Client: The target is a nuclear transport factor 2 family protein from Actinomycetota: MSDELAIRNVVARLAMLSDGGDLEEYVDLFTDDARWDMPGGELQGRDNLLAGAIERRAAGTVGPGSNTRHVIATQTVEVDGDEAVSDAYWQFWVNTATEPSIALFGTYRDRLVRTGGGWKLAHRTIAFG

The starting design is a 94-residue minibinder: GRYRSGDLVANPAFDARRRNGELSILGAARVYRADDPDDPNAPVLRVLSASVKVDRPQTLIVRMRDDDVEVEAELVLYPDGRVEIRTARLRRLR

Where do they meet?

Consultant: Binder strands lie against a largely helical patch of the target: acidic Asp22 and Glu24, then Asp47 through Ala58, including hydrophobic Ile54 and charged Glu55 and Arg57. All structures and effects here come from computational prediction, without measurement. Each round edits the binder's baseline, the best design so far.

Client: Binder Arg30 hydrogen-bonds to target Asn48, touches Ala51 and forms a salt bridge with Glu55. Could R30Q tighten the hold?

Consultant: No, the predicted hold is far looser, with no reliable placement. Glutamine is shorter and neutral, so it probably cannot serve both Asn48 and Glu55.

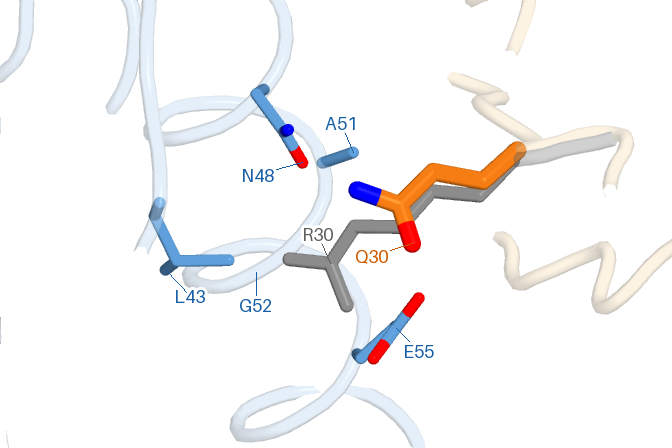
R30Q overlaid on the baseline pose near target Asn48 and Glu55, with the old side chain gray, the new one orange and target residues blue. Each close-up shows one of several predicted models, with close polar atoms joined by dashes; only those that persist from model to model count as bonds in the text.

Client: How would binding shift with N11V/L26Y/N41R/D66S? Asn11 hydrogen-bonds to target Glu55, Leu26 rests on Glu24 and Ile54, Asn41 grazes Gly40 and Gly41, and Asp66 has no regular partner.

Consultant: It would likely weaken. Tyr26 keeps leucine's partners and Arg41 pairs with target Glu42, but Val11 loses the hydrogen bond, and binder Arg17 and Arg19 both lose Glu24. Those polar losses may outweigh the gain, though no single replacement can be blamed.

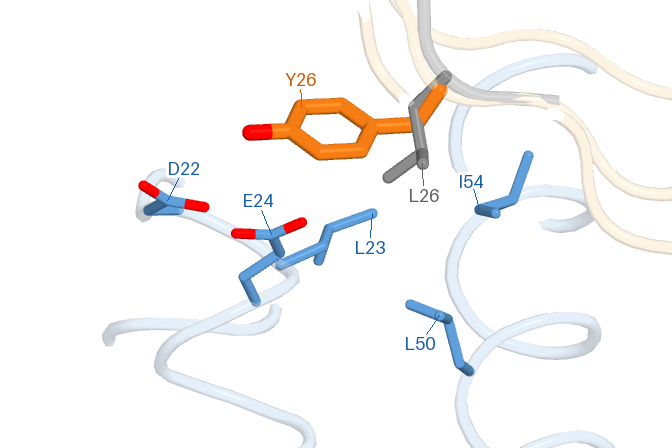
L26Y beside target Glu24 and Ile54.

Client: Binder Ala13 sits against target Ile54 and Glu55, and binder Val47 against Asp47 and Asn48. How would you classify A13G/V47F?

Consultant: Strongly affinity-reducing in the prediction, and the docking becomes uncertain. Glycine may loosen the strand, or phenylalanine may crowd the loop's contacts.

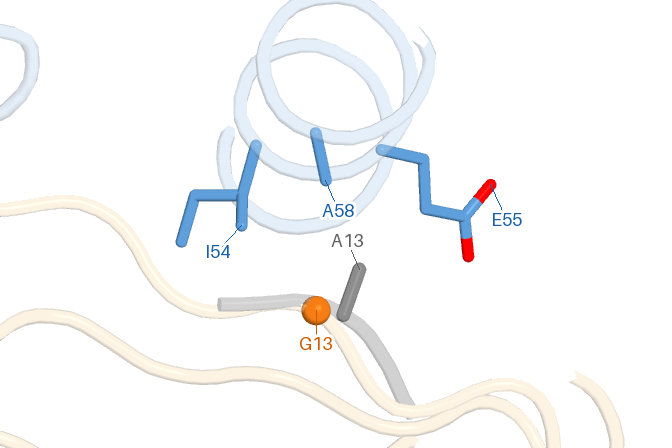
A13G near target Ile54, Glu55 and Ala58.

Client: Asp15 lies against target Arg57 in a salt bridge. Does D15W give the target a stronger partner than the baseline?

Consultant: No, a much weaker one is predicted, without a dependable arrangement. Tryptophan removes the charge facing Arg57 and adds bulk, and either could matter.

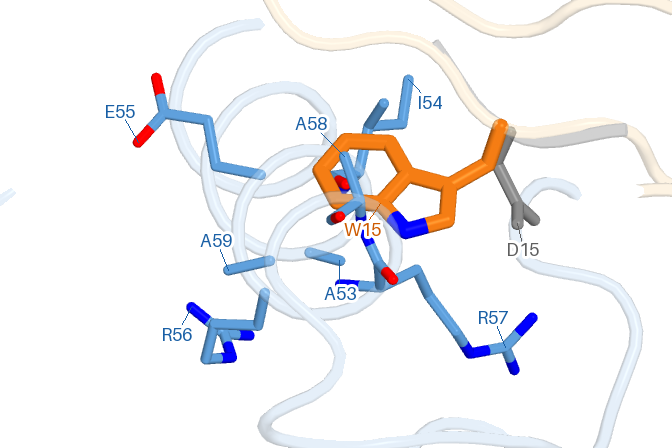
D15W overlaid on the baseline pose near target Ile54 and Arg57.

Client: Could A13N tighten the hold, given alanine's contact with target Ile54 and Glu55?

Consultant: No, the modelled hold is far looser, and the binder finds no clear position. A larger polar group may be awkward beside Ile54 in this baseline, but that is tentative.

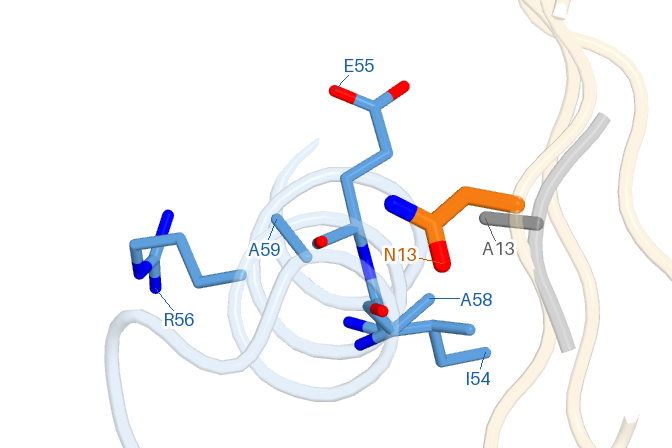
A13N overlaid on the baseline pose near target Ile54, Glu55 and Ala58.

Client: How would binding shift with A13Q/D15L, replacing the residues that touch target Ile54, Glu55 and Arg57?

Consultant: It would likely weaken sharply, leaving the complex ill-defined. Leucine cannot form the Arg57 salt bridge, and glutamine needs more room than alanine. Their effects cannot be separated.

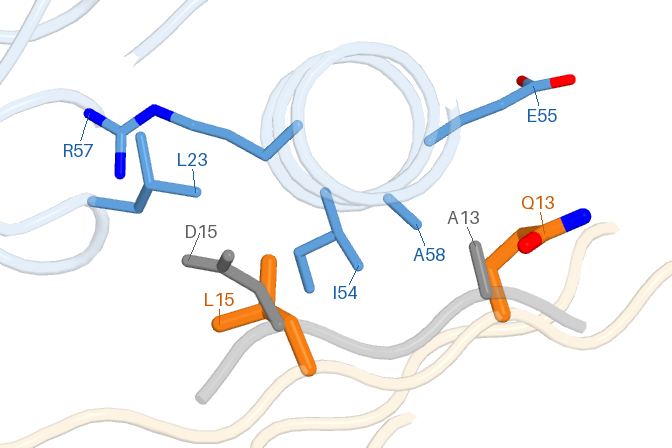
A13Q/D15L near target Ile54, Glu55 and Arg57.

Client: How would you classify D15W/V47N? Asp15 pairs with target Arg57, while binder Val47 touches Asp47 and Asn48.

Consultant: Strongly affinity-reducing, as computed, with no trustworthy contacts to inspect. D15W alone already does this, so we learn little about V47N.

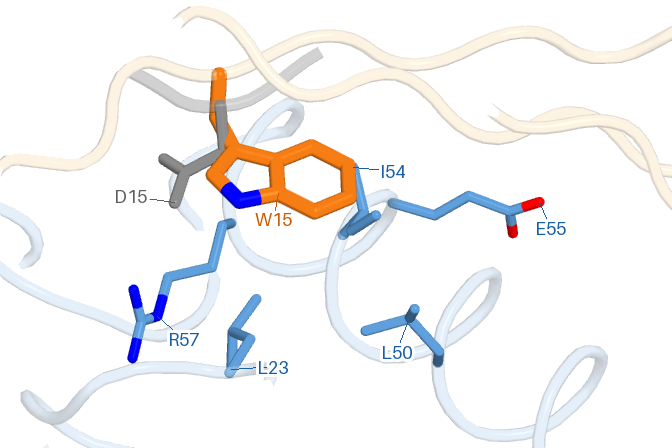
D15W overlaid on the baseline pose near target Leu23, Ile54 and Arg57.

Client: Leu26 rests on target Glu24 and Ile54. Does L26F make a stronger partner?

Consultant: No, a far weaker one is expected, and its placement is unresolved. A rigid ring may fit less well than leucine. Yet tyrosine keeps these contacts in the earlier combination, so size alone does not explain it.

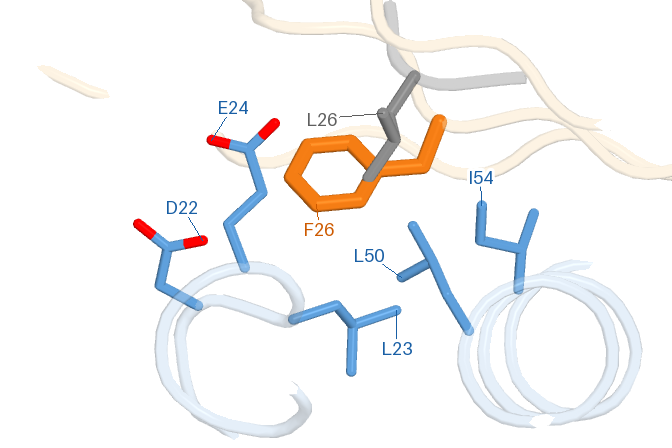
L26F overlaid on the baseline pose near target Glu24 and Ile54.

Client: Could D15M/L26V tighten the hold? The old residues contact target Arg57, and Glu24 and Ile54, respectively.

Consultant: No, the predicted hold is much looser, with no settled binding mode. Methionine lacks the charge to pair with Arg57, and valine may fall short of Ile54.

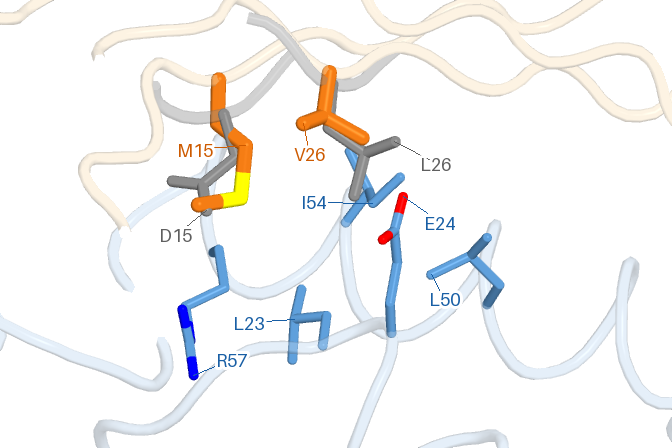
D15M/L26V near target Glu24, Ile54 and Arg57.

Client: Arg19 leans on target Asp22 and forms salt bridges with it and Glu24. How would binding shift with R19K?

Consultant: It would probably strengthen, and this becomes the baseline. Lys19 itself makes no lasting contact. Binder Leu26 gains target Leu23, and binder Val44 gains Asp47 and Asn48, while Arg17 and Val47 each lose some packing. The binder may be reseating a little, since lysine's own contacts do not explain the gain.

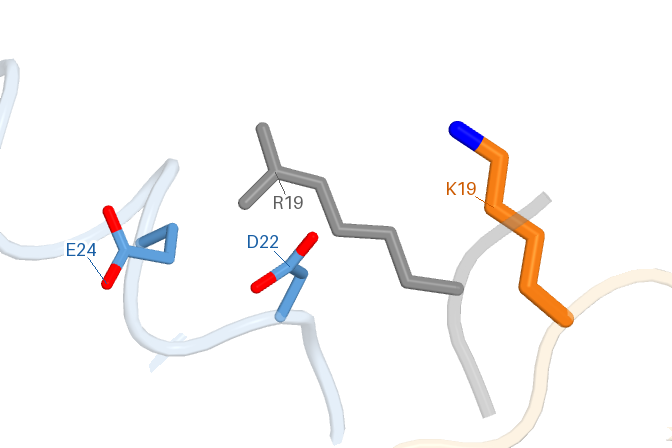
R19K near target Asp22 and Glu24.

Client: How would you classify R17Y/L26I/R30M/P40S? Arg17 pairs with target Asp22, Leu26 touches Leu23, Glu24 and Ile54, Arg30 bonds to Asn48 and Glu55, and Pro40 brushes Glu42 and Asn48.

Consultant: Strongly affinity-reducing in the prediction, with no convincing docking. Removing two positive charges that face acidic residues is a plausible cause, though four replacements change together.

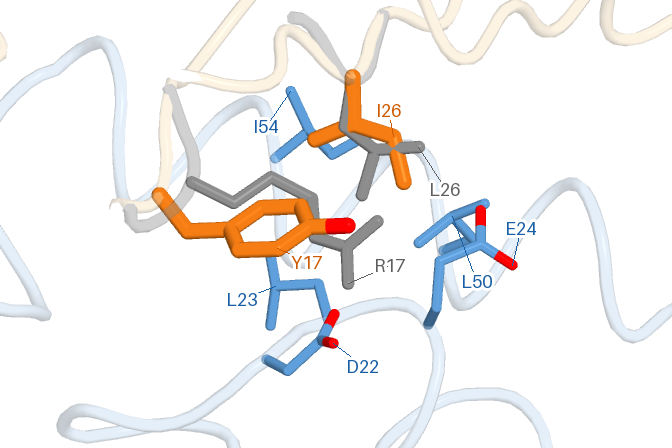
L26I and R17Y overlaid on the baseline pose near target Asp22, Glu24 and Ile54.

Client: Phe14 only skims target Ile54 and Ala58, while Arg30 bonds to Asn48 and Glu55. Does F14L/R30Q make a stronger partner?

Consultant: No, a much weaker one is predicted, again without a clear position. R30Q alone has this effect on the starting design, making it the likelier cause.

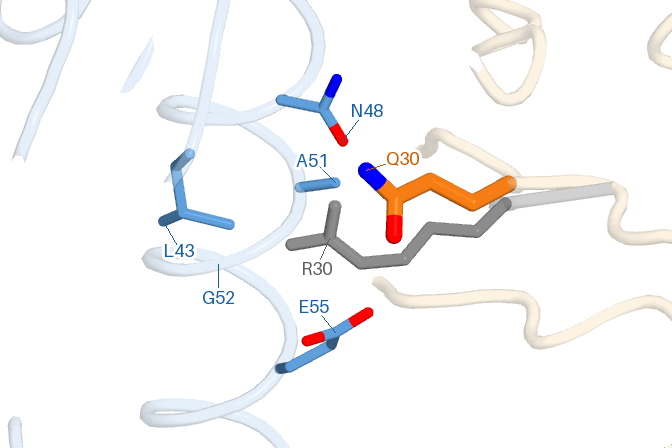
R30Q overlaid on the baseline pose near target Asn48 and Glu55.

Client: Neither Ala34, in a binder loop, nor Ala50, in a strand, consistently touches the target. Could A34S/A50L tighten the hold?

Consultant: Yes, the modelled hold is tighter, and both enter the baseline. Neither new residue makes steady contact. Binder Arg30 now also rests on target Glu55, Val44 on Ala51, and Val47 on Leu50, while the Arg17 salt bridge to Asp22 and some packing on Asp47 disappear. The effect seems indirect, perhaps through the binder's shape, and cannot be assigned to either replacement.

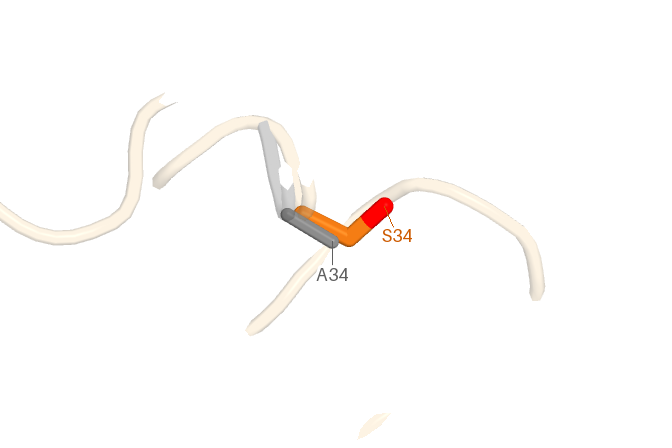
A34S, with the old binder overlaid on the new pose and no target residue near enough to draw.

Client: Leu90, on a binder strand, has no regular target partner. How would binding shift with L90V?

Consultant: It would probably not shift, so the baseline stays. Valine also stays clear of the target. Binder Arg46 gains a salt bridge with target Asp47 and takes over contact with Leu50 from binder Val47, apparently an even trade.

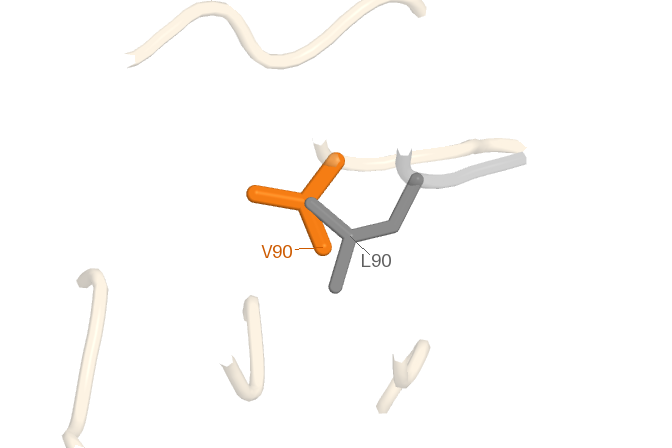
L90V, with no target residue near enough to draw.

Client: Arg30 hydrogen-bonds to target Asn48 and lies along Glu55 in a salt bridge. How would you classify R30V?

Consultant: Strongly affinity-reducing, as computed. Valine only grazes Asn48 and Ala51, and new packing by binder Pro40 and Val44 does not compensate. As with glutamine and methionine, the likely problem is losing arginine's long, charged, hydrogen-bonding side chain.

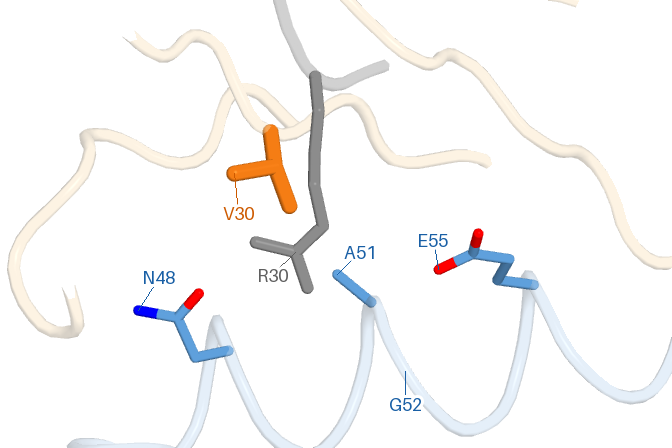
R30V near target Asn48, Ala51 and Glu55.

Client: Ala13 still touches target Ile54 and Glu55. Does A13N make a stronger partner than the present baseline?

Consultant: No, an equivalent one is predicted, so alanine stays. Asn13 keeps Glu55 and swaps Ile54 for Ala58, while binder Pro40 gains target Leu43. The same replacement fares far worse on the starting design, so tolerance here seems to depend on the rest of the binder.

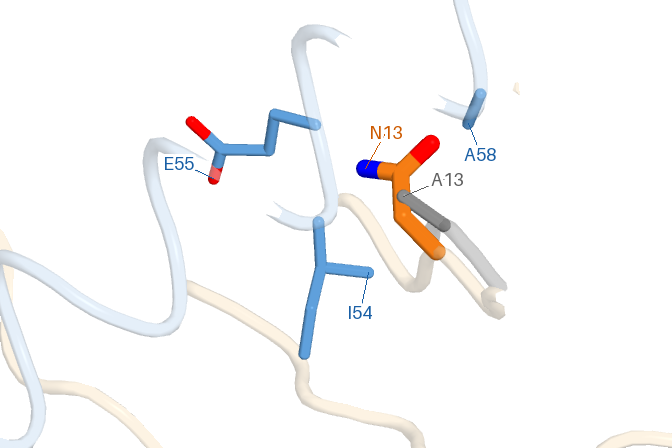
A13N near target Ile54, Glu55 and Ala58.

Client: Could A13D/F14Y/R17N/L26I tighten the hold? Ala13 touches target Ile54 and Glu55, Phe14 skims Ile54 and Ala58, Arg17 rests on Gly21 and Asp22, and Leu26 on Leu23, Glu24 and Ile54.

Consultant: No, the expected hold is far looser, and the arrangement is uncertain. Asp13 could repel Glu55, and Asn17 removes a positive charge near Asp22, but neither is tested alone.

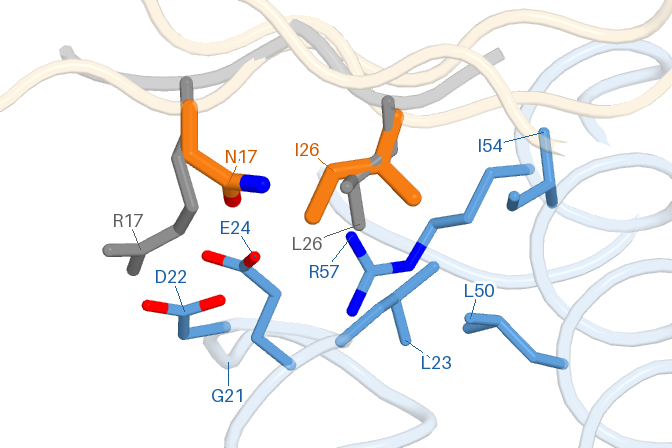
R17N and L26I overlaid on the baseline pose near target Asp22, Glu24 and Ile54.

Client: How would binding shift with K19R/S49R/V83I/L90V? In this baseline Lys19 forms a salt bridge with target Asp22 and Ser49 hydrogen-bonds to Glu24, while Val83 and Leu90 have no steady partners.

Consultant: It would probably strengthen, and all four carry forward. Arg19 keeps the Asp22 bridge, Arg49 lies against Glu24 and forms a salt bridge, and binder Ala28 gains target Ile54. Ile83 and Val90 stay out of contact. The new charge pair is an appealing explanation, but S49R is not isolated.

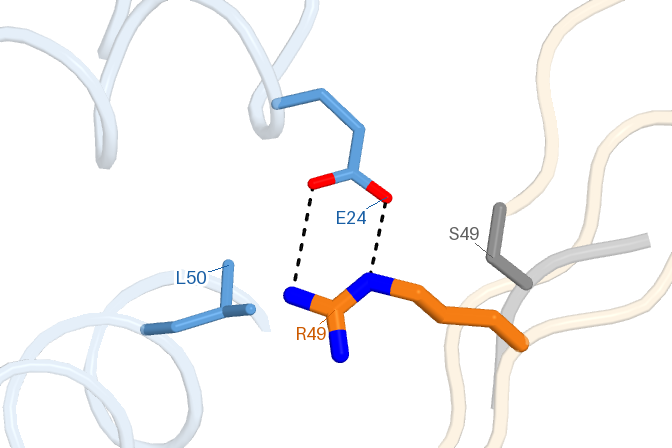
S49R near target Glu24 and Leu50.

Client: Which design comes out best overall?

Consultant: That one, which differs from the start by A34S/S49R/A50L/V83I/L90V, with position 19 back at arginine. It is predicted to bind far better than the start, through a confidently modelled interface: GRYRSGDLVANPAFDARRRNGELSILGAARVYRSDDPDDPNAPVLRVLRLSVKVDRPQTLIVRMRDDDVEVEAELVLYPDGRIEIRTARVRRLR

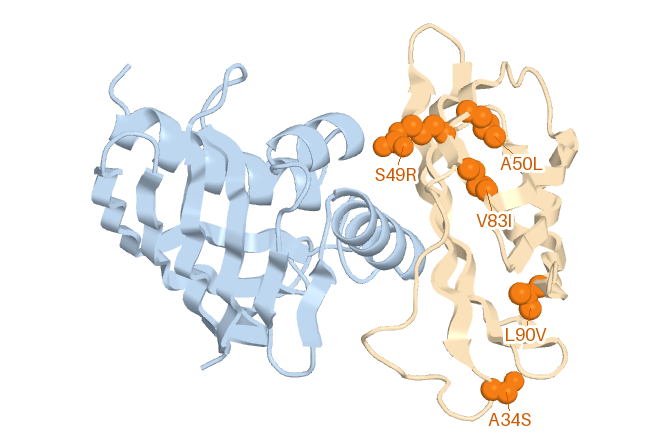
The whole final complex, with the target pale blue, the binder pale orange and side chains that differ from the start as orange spheres.

Client: What does this target want from a binder?

Consultant: The predictions favor matched charges around a compact hydrophobic center. Binder Arg30 serves target Asn48 and Glu55, and Asp15 pairs with Arg57. Every variant replacing either fares far worse. The acidic edge favors positive side chains: Arg17 by the Gly20 and Gly21 backbone, arginine or lysine at 19 near Asp22, and Arg49 on Glu24.

In the center, the predictions favor small Ala13 and Ala28 with Leu26 around target Ile54, while binder Val44 and Val47 cover Asn48 and Leu50. Asparagine at 13 is tolerated in only one of two backgrounds, and no variant replacing Leu26 improves. Avoid neutralizing positions 15 and 30, putting phenylalanine at 26, or adding negative charge beside Glu55, though that last caution rests on a combined change.